Mutating a nanobody against Endozoicomonadaceae topoisomerase II

The target was a 73-residue sequence from an Endozoicomonadaceae topoisomerase II, possibly a single domain of the enzyme. The binder was a 119-residue nanobody (VHH).

Target sequence: MNKATFSISLSSQQVLQYYQGKKNRVQVNAREGFSMSIPYDILLKYVTREGVHGTFEISYGSDGKLGELRKIG

Starting nanobody: EVQLVESGGGLVKPGGSLRLSCAASGFALRDGVNFWFRQAPGKEREFVSAINIRGVTFYADSVKGRFTISRDNAKNSLYLQMNSLRAEDTAVYYCVTRELRGLTLTTYWGQGTLVTVSS

In silico complex, binder last:
């Protein structure tokens, strides 16, 4: 299992775009030096009134299948 | 078996109020994000409101200030209080839940309840 670390800062207005169906993926830049496109829905339980803000770690397989997501900061 | 059953729709005059209910069975509403969507005749389905697991609410600009979403976890029910209704609110209203278990996303839709706003 590989791991990637990235930061997210989505305002509440940006979160609304996902609920409106205008977007479904979030583009992130991993600290490991590559970019990823992740489904917004894995962030659902971290959404607050201010949007989604934090640093996250995600595991993934060599086939690209996503594993666990953790908020680390 | 998962079910979402909407009720409370009907005919109401402009300026009136209506309260929609959605009873869920087979899963807990609090484990997902719960939505109201609506579809007017001849139009695409549109987002109305959402409430998430933490109780944070979201509204489309067209209903903000007039509609209030709420959830009663003990009754496993979702509500939409609709005030100051207008003709453009006429639509079939759908209760929707998106549940993420691990990384598997599942979306459940109710059958809908019709709201008609007419003078």
């Amino acid at each position: 299992m590989n791991k990637a670390t990235f930061s997210i800062s989505l305002s509440s207005q940006q979160v609304l775009q996902y609920y409106q169906g205008k977007k479904n993926r979030v583009q992130v830049n991993a600290r490991e030096g590559f970019s990823m496109s992740i489904p917004y829905d894995i962030l659902l339980k971290y959404v607050t009134r201010e949007g989604v803000h934090g640093t996250f770690e995600i595991s993934y397989g060599s086939d690209g299948k996503l594993g666990e997501l953790r908020k680390i900061g | 078996e998962v079910q979402l059953v909407e009720s409370g729709g009907g005919l109401v005059k402009p300026g009136g109020s209506l309260r929609l209910s959605c009873a869920a069975s087979g899963f807990a509403l609090r484990d997902g994000v719960n939505f109201w969507f609506r579809q007017a005749p001849g139009k695409e389905r549109e987002f109305v409101s959402a409430i998430n697991i933490r109780g944070v609410t979201f509204y489309a600009d067209s209903v903000k200030g007039r509609f209030t979403i709420s959830r009663d976890n003990a009754k496993n029910s979702l509500y939409l209080q609709m005030n100051s209704l207008r003709a453009e609110d006429t639509a079939v209203y759908y209760c929707v839940t998106r549940e993420l278990r691990g990384l598997t996303l599942t979306t459940y839709w109710g059958q809908g309840t019709l709201v008609t706003v007419s003078s």

The site on the target included the helical residues Ser12, Val15, Leu16, Tyr19, Gln20, Asp41, Ile42, Leu44 and Lys45, the loop residues Val47, Thr48, Arg49 and Leu66, and a stretch of strand from Gly67 to Leu69. Numbering runs sequentially along each chain and follows no antibody scheme. All structures and binding outcomes here were predicted by computer, not measured.

1. With Y59K, the nanobody's predicted hold on the target loosened. Neither the starting design nor this variant could be placed reliably on the target, so no contacts explained the cost of replacing this CDR2 tyrosine with lysine. The starting design remained the running best.

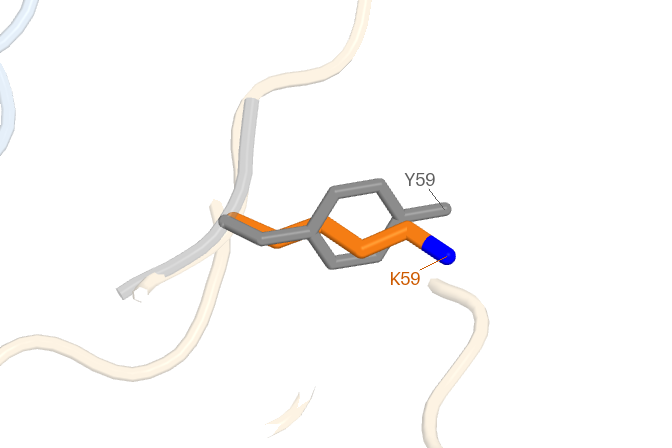
Y59K is shown with the old side chain in gray and the new in orange; target residues, blue in the close-ups, were too distant to draw here. In every panel, a dashed line is a polar contact in that particular model; the description keeps to bonds found in a majority of the models.

2. With F58M applied, predicted binding was reduced. The mutation exchanged a rigid aromatic ring in CDR2 for a flexible hydrophobic chain. The ring may have offered a better packing surface, but the binding geometry was uncertain both before and after. Phe58 stayed.

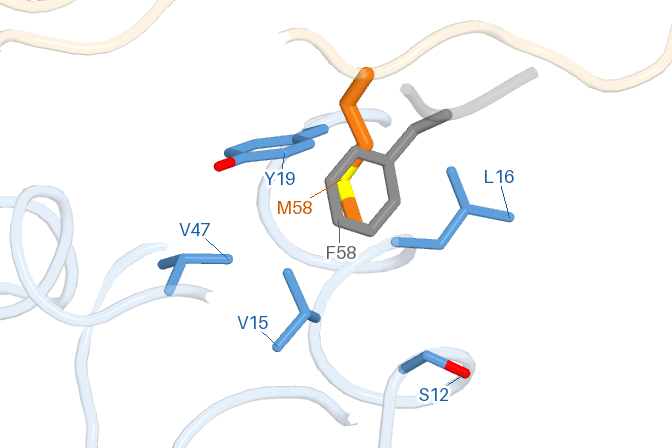
F58M is shown with target Ser12, Val15, Leu16, Tyr19 and Val47.

3. The nanobody carrying L105D underperformed the running best in modelled binding. This put a carboxylate in place of a hydrophobic CDR3 side chain. Charged groups are costly to bury, although without a dependable model of either complex that was only a possible cause. The mutation was dropped.

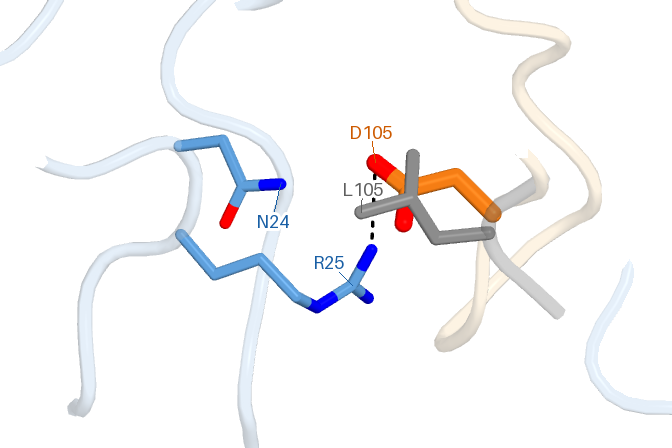
L105D is shown with target Asn24 and Arg25, the old binder laid onto the new pose.

4. For the I53E variant, the interface was predicted to bind worse. Here a branched hydrophobic residue in CDR2 became acidic. The nanobody still had no well-defined position on the target, so the loss could not be traced to a particular interaction, and Ile53 was retained.

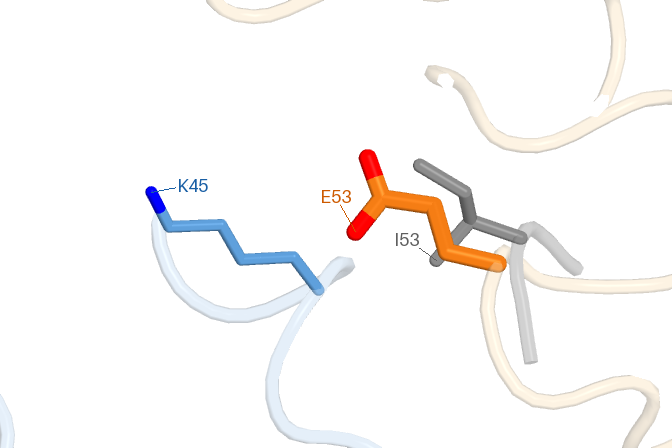
I53E is shown with target Lys45.

5. With R98K, the computed hold on the target tightened greatly. The complex now had a credible geometry, in which Lys98 of CDR3 formed a salt bridge with target Asp41 and rested against target Leu44. Lysine suits such a spot, with an amine for the carboxylate and a hydrocarbon stem for the leucine. Arginine is also positive, so the gain probably reflected the fit of the slimmer side chain more than charge alone. This variant became the running best.

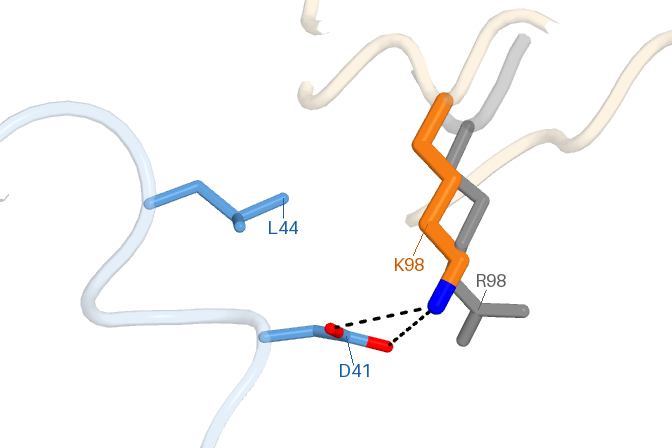
R98K is shown with target Asp41 and Leu44.

6. With T107I applied, predicted binding was enhanced. Neither threonine nor isoleucine at this CDR3 position made lasting contact with the target, so the contacts did not explain the gain. An indirect effect on the shape of the loop was one possibility. T107I was carried forward alongside R98K.

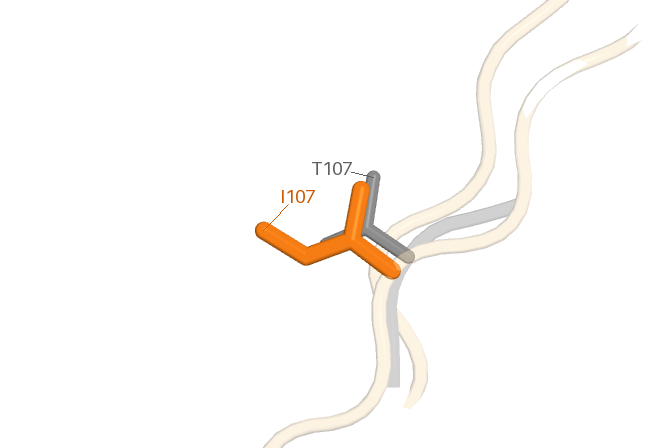
T107I is shown, with no target residue near enough to draw.

7. The nanobody carrying L100M fell short of the running best in predicted binding. Leu100 of CDR3 lay against target Ile42, and methionine kept the same partner. The branched leucine may have fitted that surface more closely, or lost less freedom on binding than the flexible methionine. Leu100 was kept.

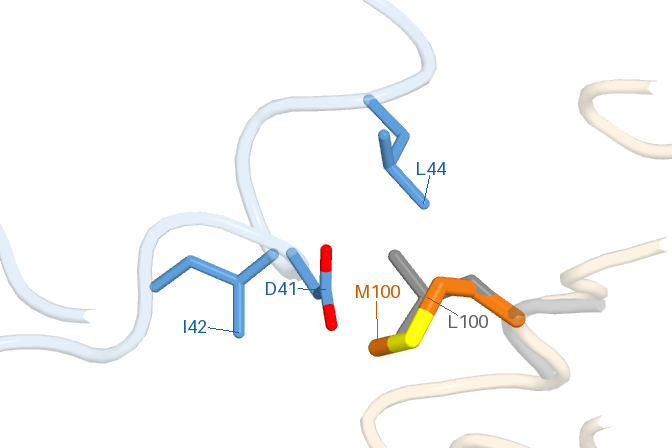
L100M is shown with target Asp41, Ile42 and Leu44.

8. For the R54Y variant, the modelled interface bound worse. Arg54 of CDR2 had hydrogen-bonded to the backbone of target Lys45 and Val47 and leaned on target Thr48. Tyrosine kept only the bond to Lys45, and binder Val56 also lost its contact with Thr48. Reduced engagement of this target loop plausibly accounted for the decline, and the variant was set aside.

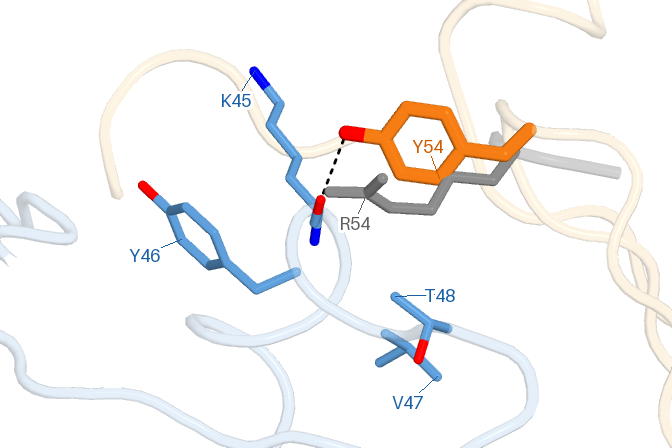
R54Y is shown with target Lys45, Tyr46, Val47 and Thr48.

9. With I53V/L105D, the predicted hold loosened sharply. In the running best, binder Ile53 sat against target Lys45 and binder Leu105 against target Asp41, whereas the variant no longer docked convincingly. Valine shortened one packing side chain, and aspartate would have brought a negative charge beside Asp41. Repulsion was a reasonable suspicion, and L105D had also hurt the starting design, but this pair did not separate the two effects. Neither mutation was kept.

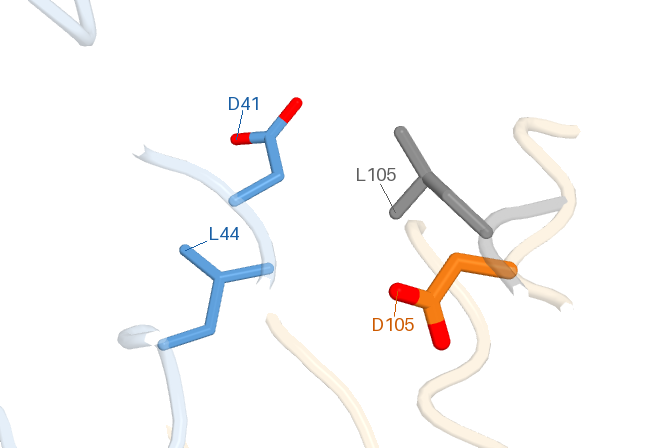
L105D is shown with target Asp41 and Leu44, the variant laid onto the earlier design's pose.

10. With F58W applied, computed binding was enhanced. Binder Phe58 had nestled among target Val15, Tyr19 and Val47. Tryptophan preserved those contacts, reached target Leu16, and hydrogen-bonded to both the backbone and the side chain of target Ser12. Its broad indole, which carries an NH donor, appeared well suited to a hydrophobic patch with a polar rim. F58W joined the running best.

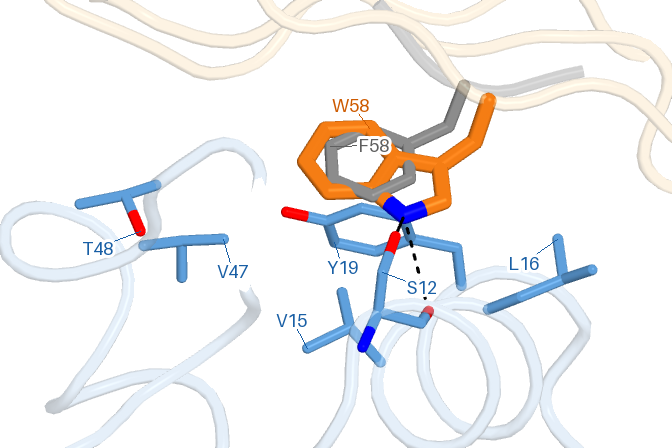
F58W is shown with target Ser12, Val15, Leu16, Tyr19, Val47 and Thr48.

11. The nanobody carrying F35Y was predicted to underperform the running best by a wide margin. This CDR1 position touched target Tyr19 with either ring, but in the variant binder Trp58 lost its hydrogen bonds to target Ser12. The added hydroxyl may have crowded the interface or been buried without a partner, disturbing the neighboring interactions. Phe35 stayed.

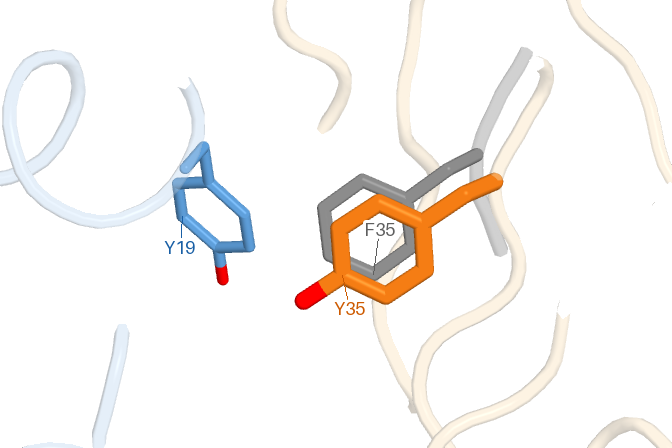
F35Y is shown with target Tyr19.

12. For the W58Y variant, the interface was expected to bind far worse. Trp58 had linked target Ser12 to the hydrophobic patch around Val15 and Tyr19, and with tyrosine the whole binding arrangement became uncertain. Since phenylalanine had supported a defined complex, smaller size alone seemed an insufficient explanation. A hydroxyl at the tip of the ring may have been poorly placed in this largely nonpolar patch. Trp58 was retained.

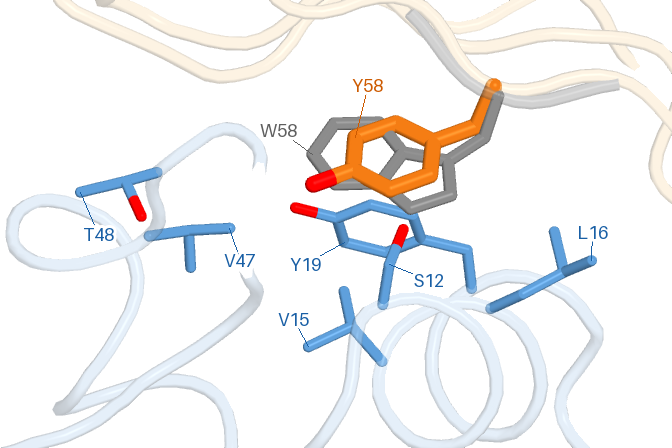
W58Y is shown with target Ser12, Val15, Leu16, Tyr19, Val47 and Thr48.

13. With K98N, the modelled hold on the target loosened severely. Binder Lys98 had lain alongside target Asp41 and formed a salt bridge with it, while the shorter, neutral asparagine merely grazed target Leu44. Together with the poor showing of the original arginine, this suggested that the position needed a positive charge delivered with lysine's particular reach and shape. Lys98 stayed.

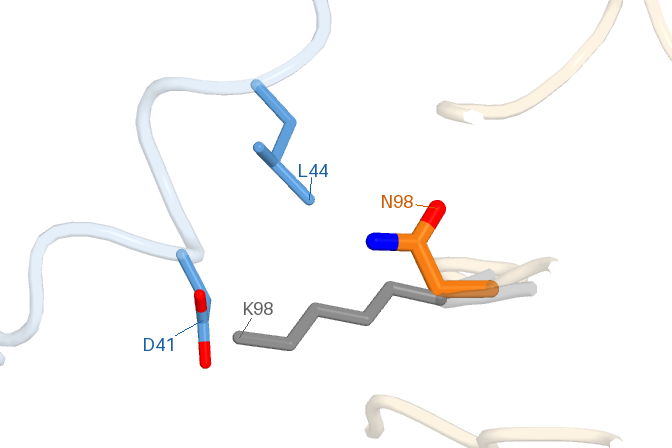
K98N is shown with target Asp41 and Leu44.

14. With R54Y/E99R applied, predicted binding was roughly maintained. Binder Tyr54 kept the hydrogen bond to the backbone of target Lys45 and pressed against Lys45 and Val47, giving up arginine's backbone bond to Val47 and its contact with Thr48. Position 99 in CDR3 had no persistent target partner with either charge. New packing may have offset the lost interactions, or E99R may have acted indirectly. The running best was unchanged.

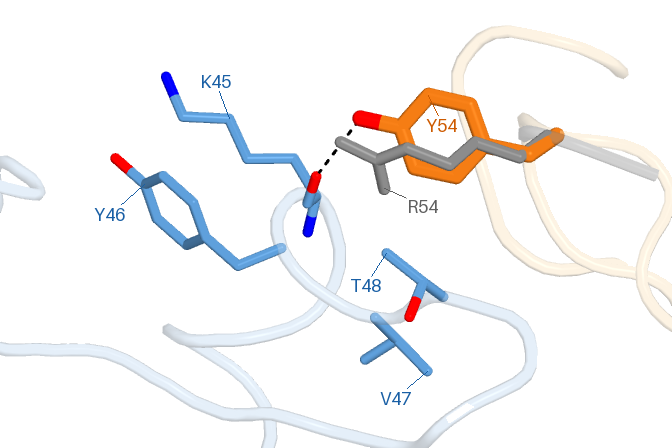
R54Y, from the R54Y/E99R variant, is shown with target Lys45, Tyr46, Val47 and Thr48.

15. The nanobody carrying A50V/R54Y outperformed the running best in predicted binding. Position 50 in CDR2 met target Tyr19 before and after, with valine offering more hydrophobic surface to the ring. Binder Tyr54 rested on target Lys45 and bonded to its backbone, without arginine's links to Val47 and Thr48. Because R54Y had not helped in its earlier settings, fuller packing by valine was a tempting explanation. However, A50V was never tested alone, so the gain belonged to the pair, and both were carried forward.

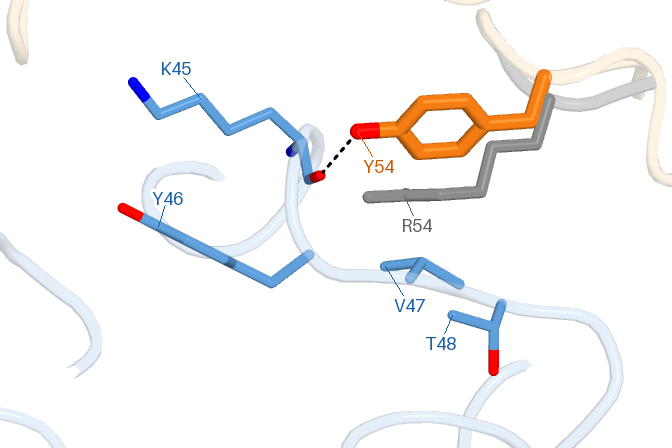
R54Y, from the A50V/R54Y variant, is shown with target Lys45, Tyr46, Val47 and Thr48.

16. For the L105Y variant, the computed interface bound worse. Tyrosine preserved leucine's contact with target Asp41 and added a hydrogen bond to it, but binder Leu100 shifted from target Ile42 to Leu44. The larger ring may have rearranged CDR3 at a cost that the new bond did not repay. Leu105 was kept.

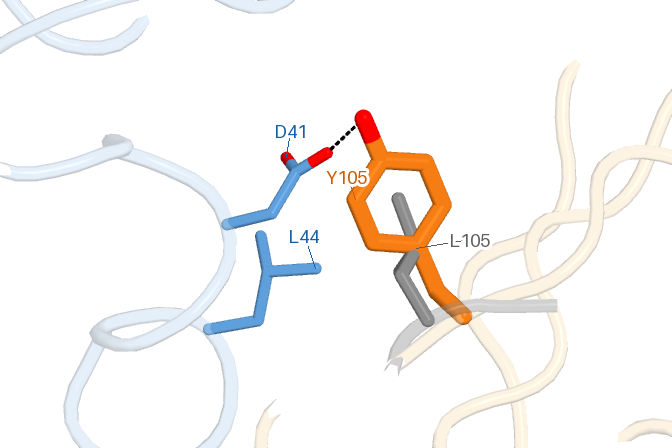
L105Y is shown with target Asp41 and Leu44.

17. With A28T, the predicted hold on the target was essentially unchanged. This CDR1 position did not consistently reach the target as either alanine or threonine, which fitted its indifference to a slightly larger, more polar side chain. The mutation was not adopted.

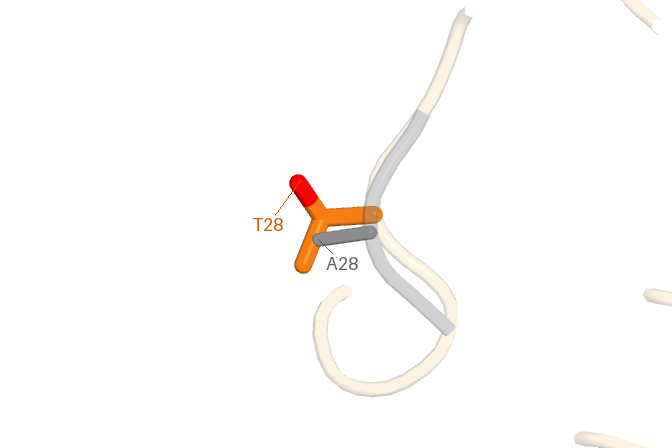
A28T is shown, with no target residue near enough to draw.

The overall best design was variant 15, which carried A50V/R54Y/F58W/R98K/T107I. It was predicted to bind far better than the starting nanobody, and its interface was modelled with confidence.

Final nanobody: EVQLVESGGGLVKPGGSLRLSCAASGFALRDGVNFWFRQAPGKEREFVSVINIYGVTWYADSVKGRFTISRDNAKNSLYLQMNSLRAEDTAVYYCVTKELRGLTLTIYWGQGTLVTVSS

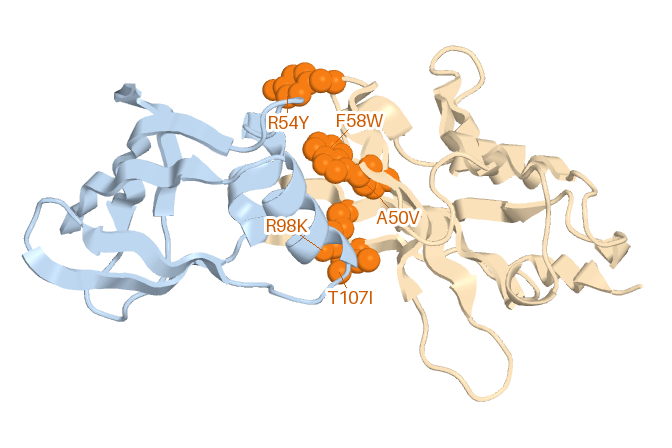
The whole final complex is shown with the target in pale blue, the binder in pale orange, and the side chains that differ from the start as orange spheres.

Taken together, the predictions favored a binder that covered the target's hydrophobic patch at Val15, Leu16, Tyr19 and Val47 with aromatic and aliphatic side chains. Tryptophan was the best residue tried at binder position 58, where it spanned the patch and hydrogen-bonded to target Ser12. Binder Phe35, Val50 and the framework residue Phe47 gathered around target Tyr19, with Phe47 also reaching Leu16 and Gln20.

Near target Asp41, the favored arrangement was a salt bridge from a lysine at binder position 98, accompanied by leucines at 100 and 105 against target Ile42 and Asp41, respectively. Binder Ile53 and Tyr54 engaged target Lys45, although the tyrosine was part of an improvement only alongside Val50. Isoleucine was preferred to threonine at binder position 107 despite having no stable target partner. Other contacts were never tested by mutation: binder Val33 met target Leu44, binder Asn52 bonded to the backbone of target Val47, binder Val56 covered target Thr48 and Arg49, and binder Leu103 lay across target Ile42 and Leu66 to Glu68.

The predictions disfavored tyrosine at binder positions 35, 58 and 105, methionine at 58 and 100, acidic residues at 53 and 105, and arginine or asparagine at 98. An added polar group or hydrogen bond was not enough in itself, and the predictions generally favored side chains that extended the fit while leaving neighboring contacts in place.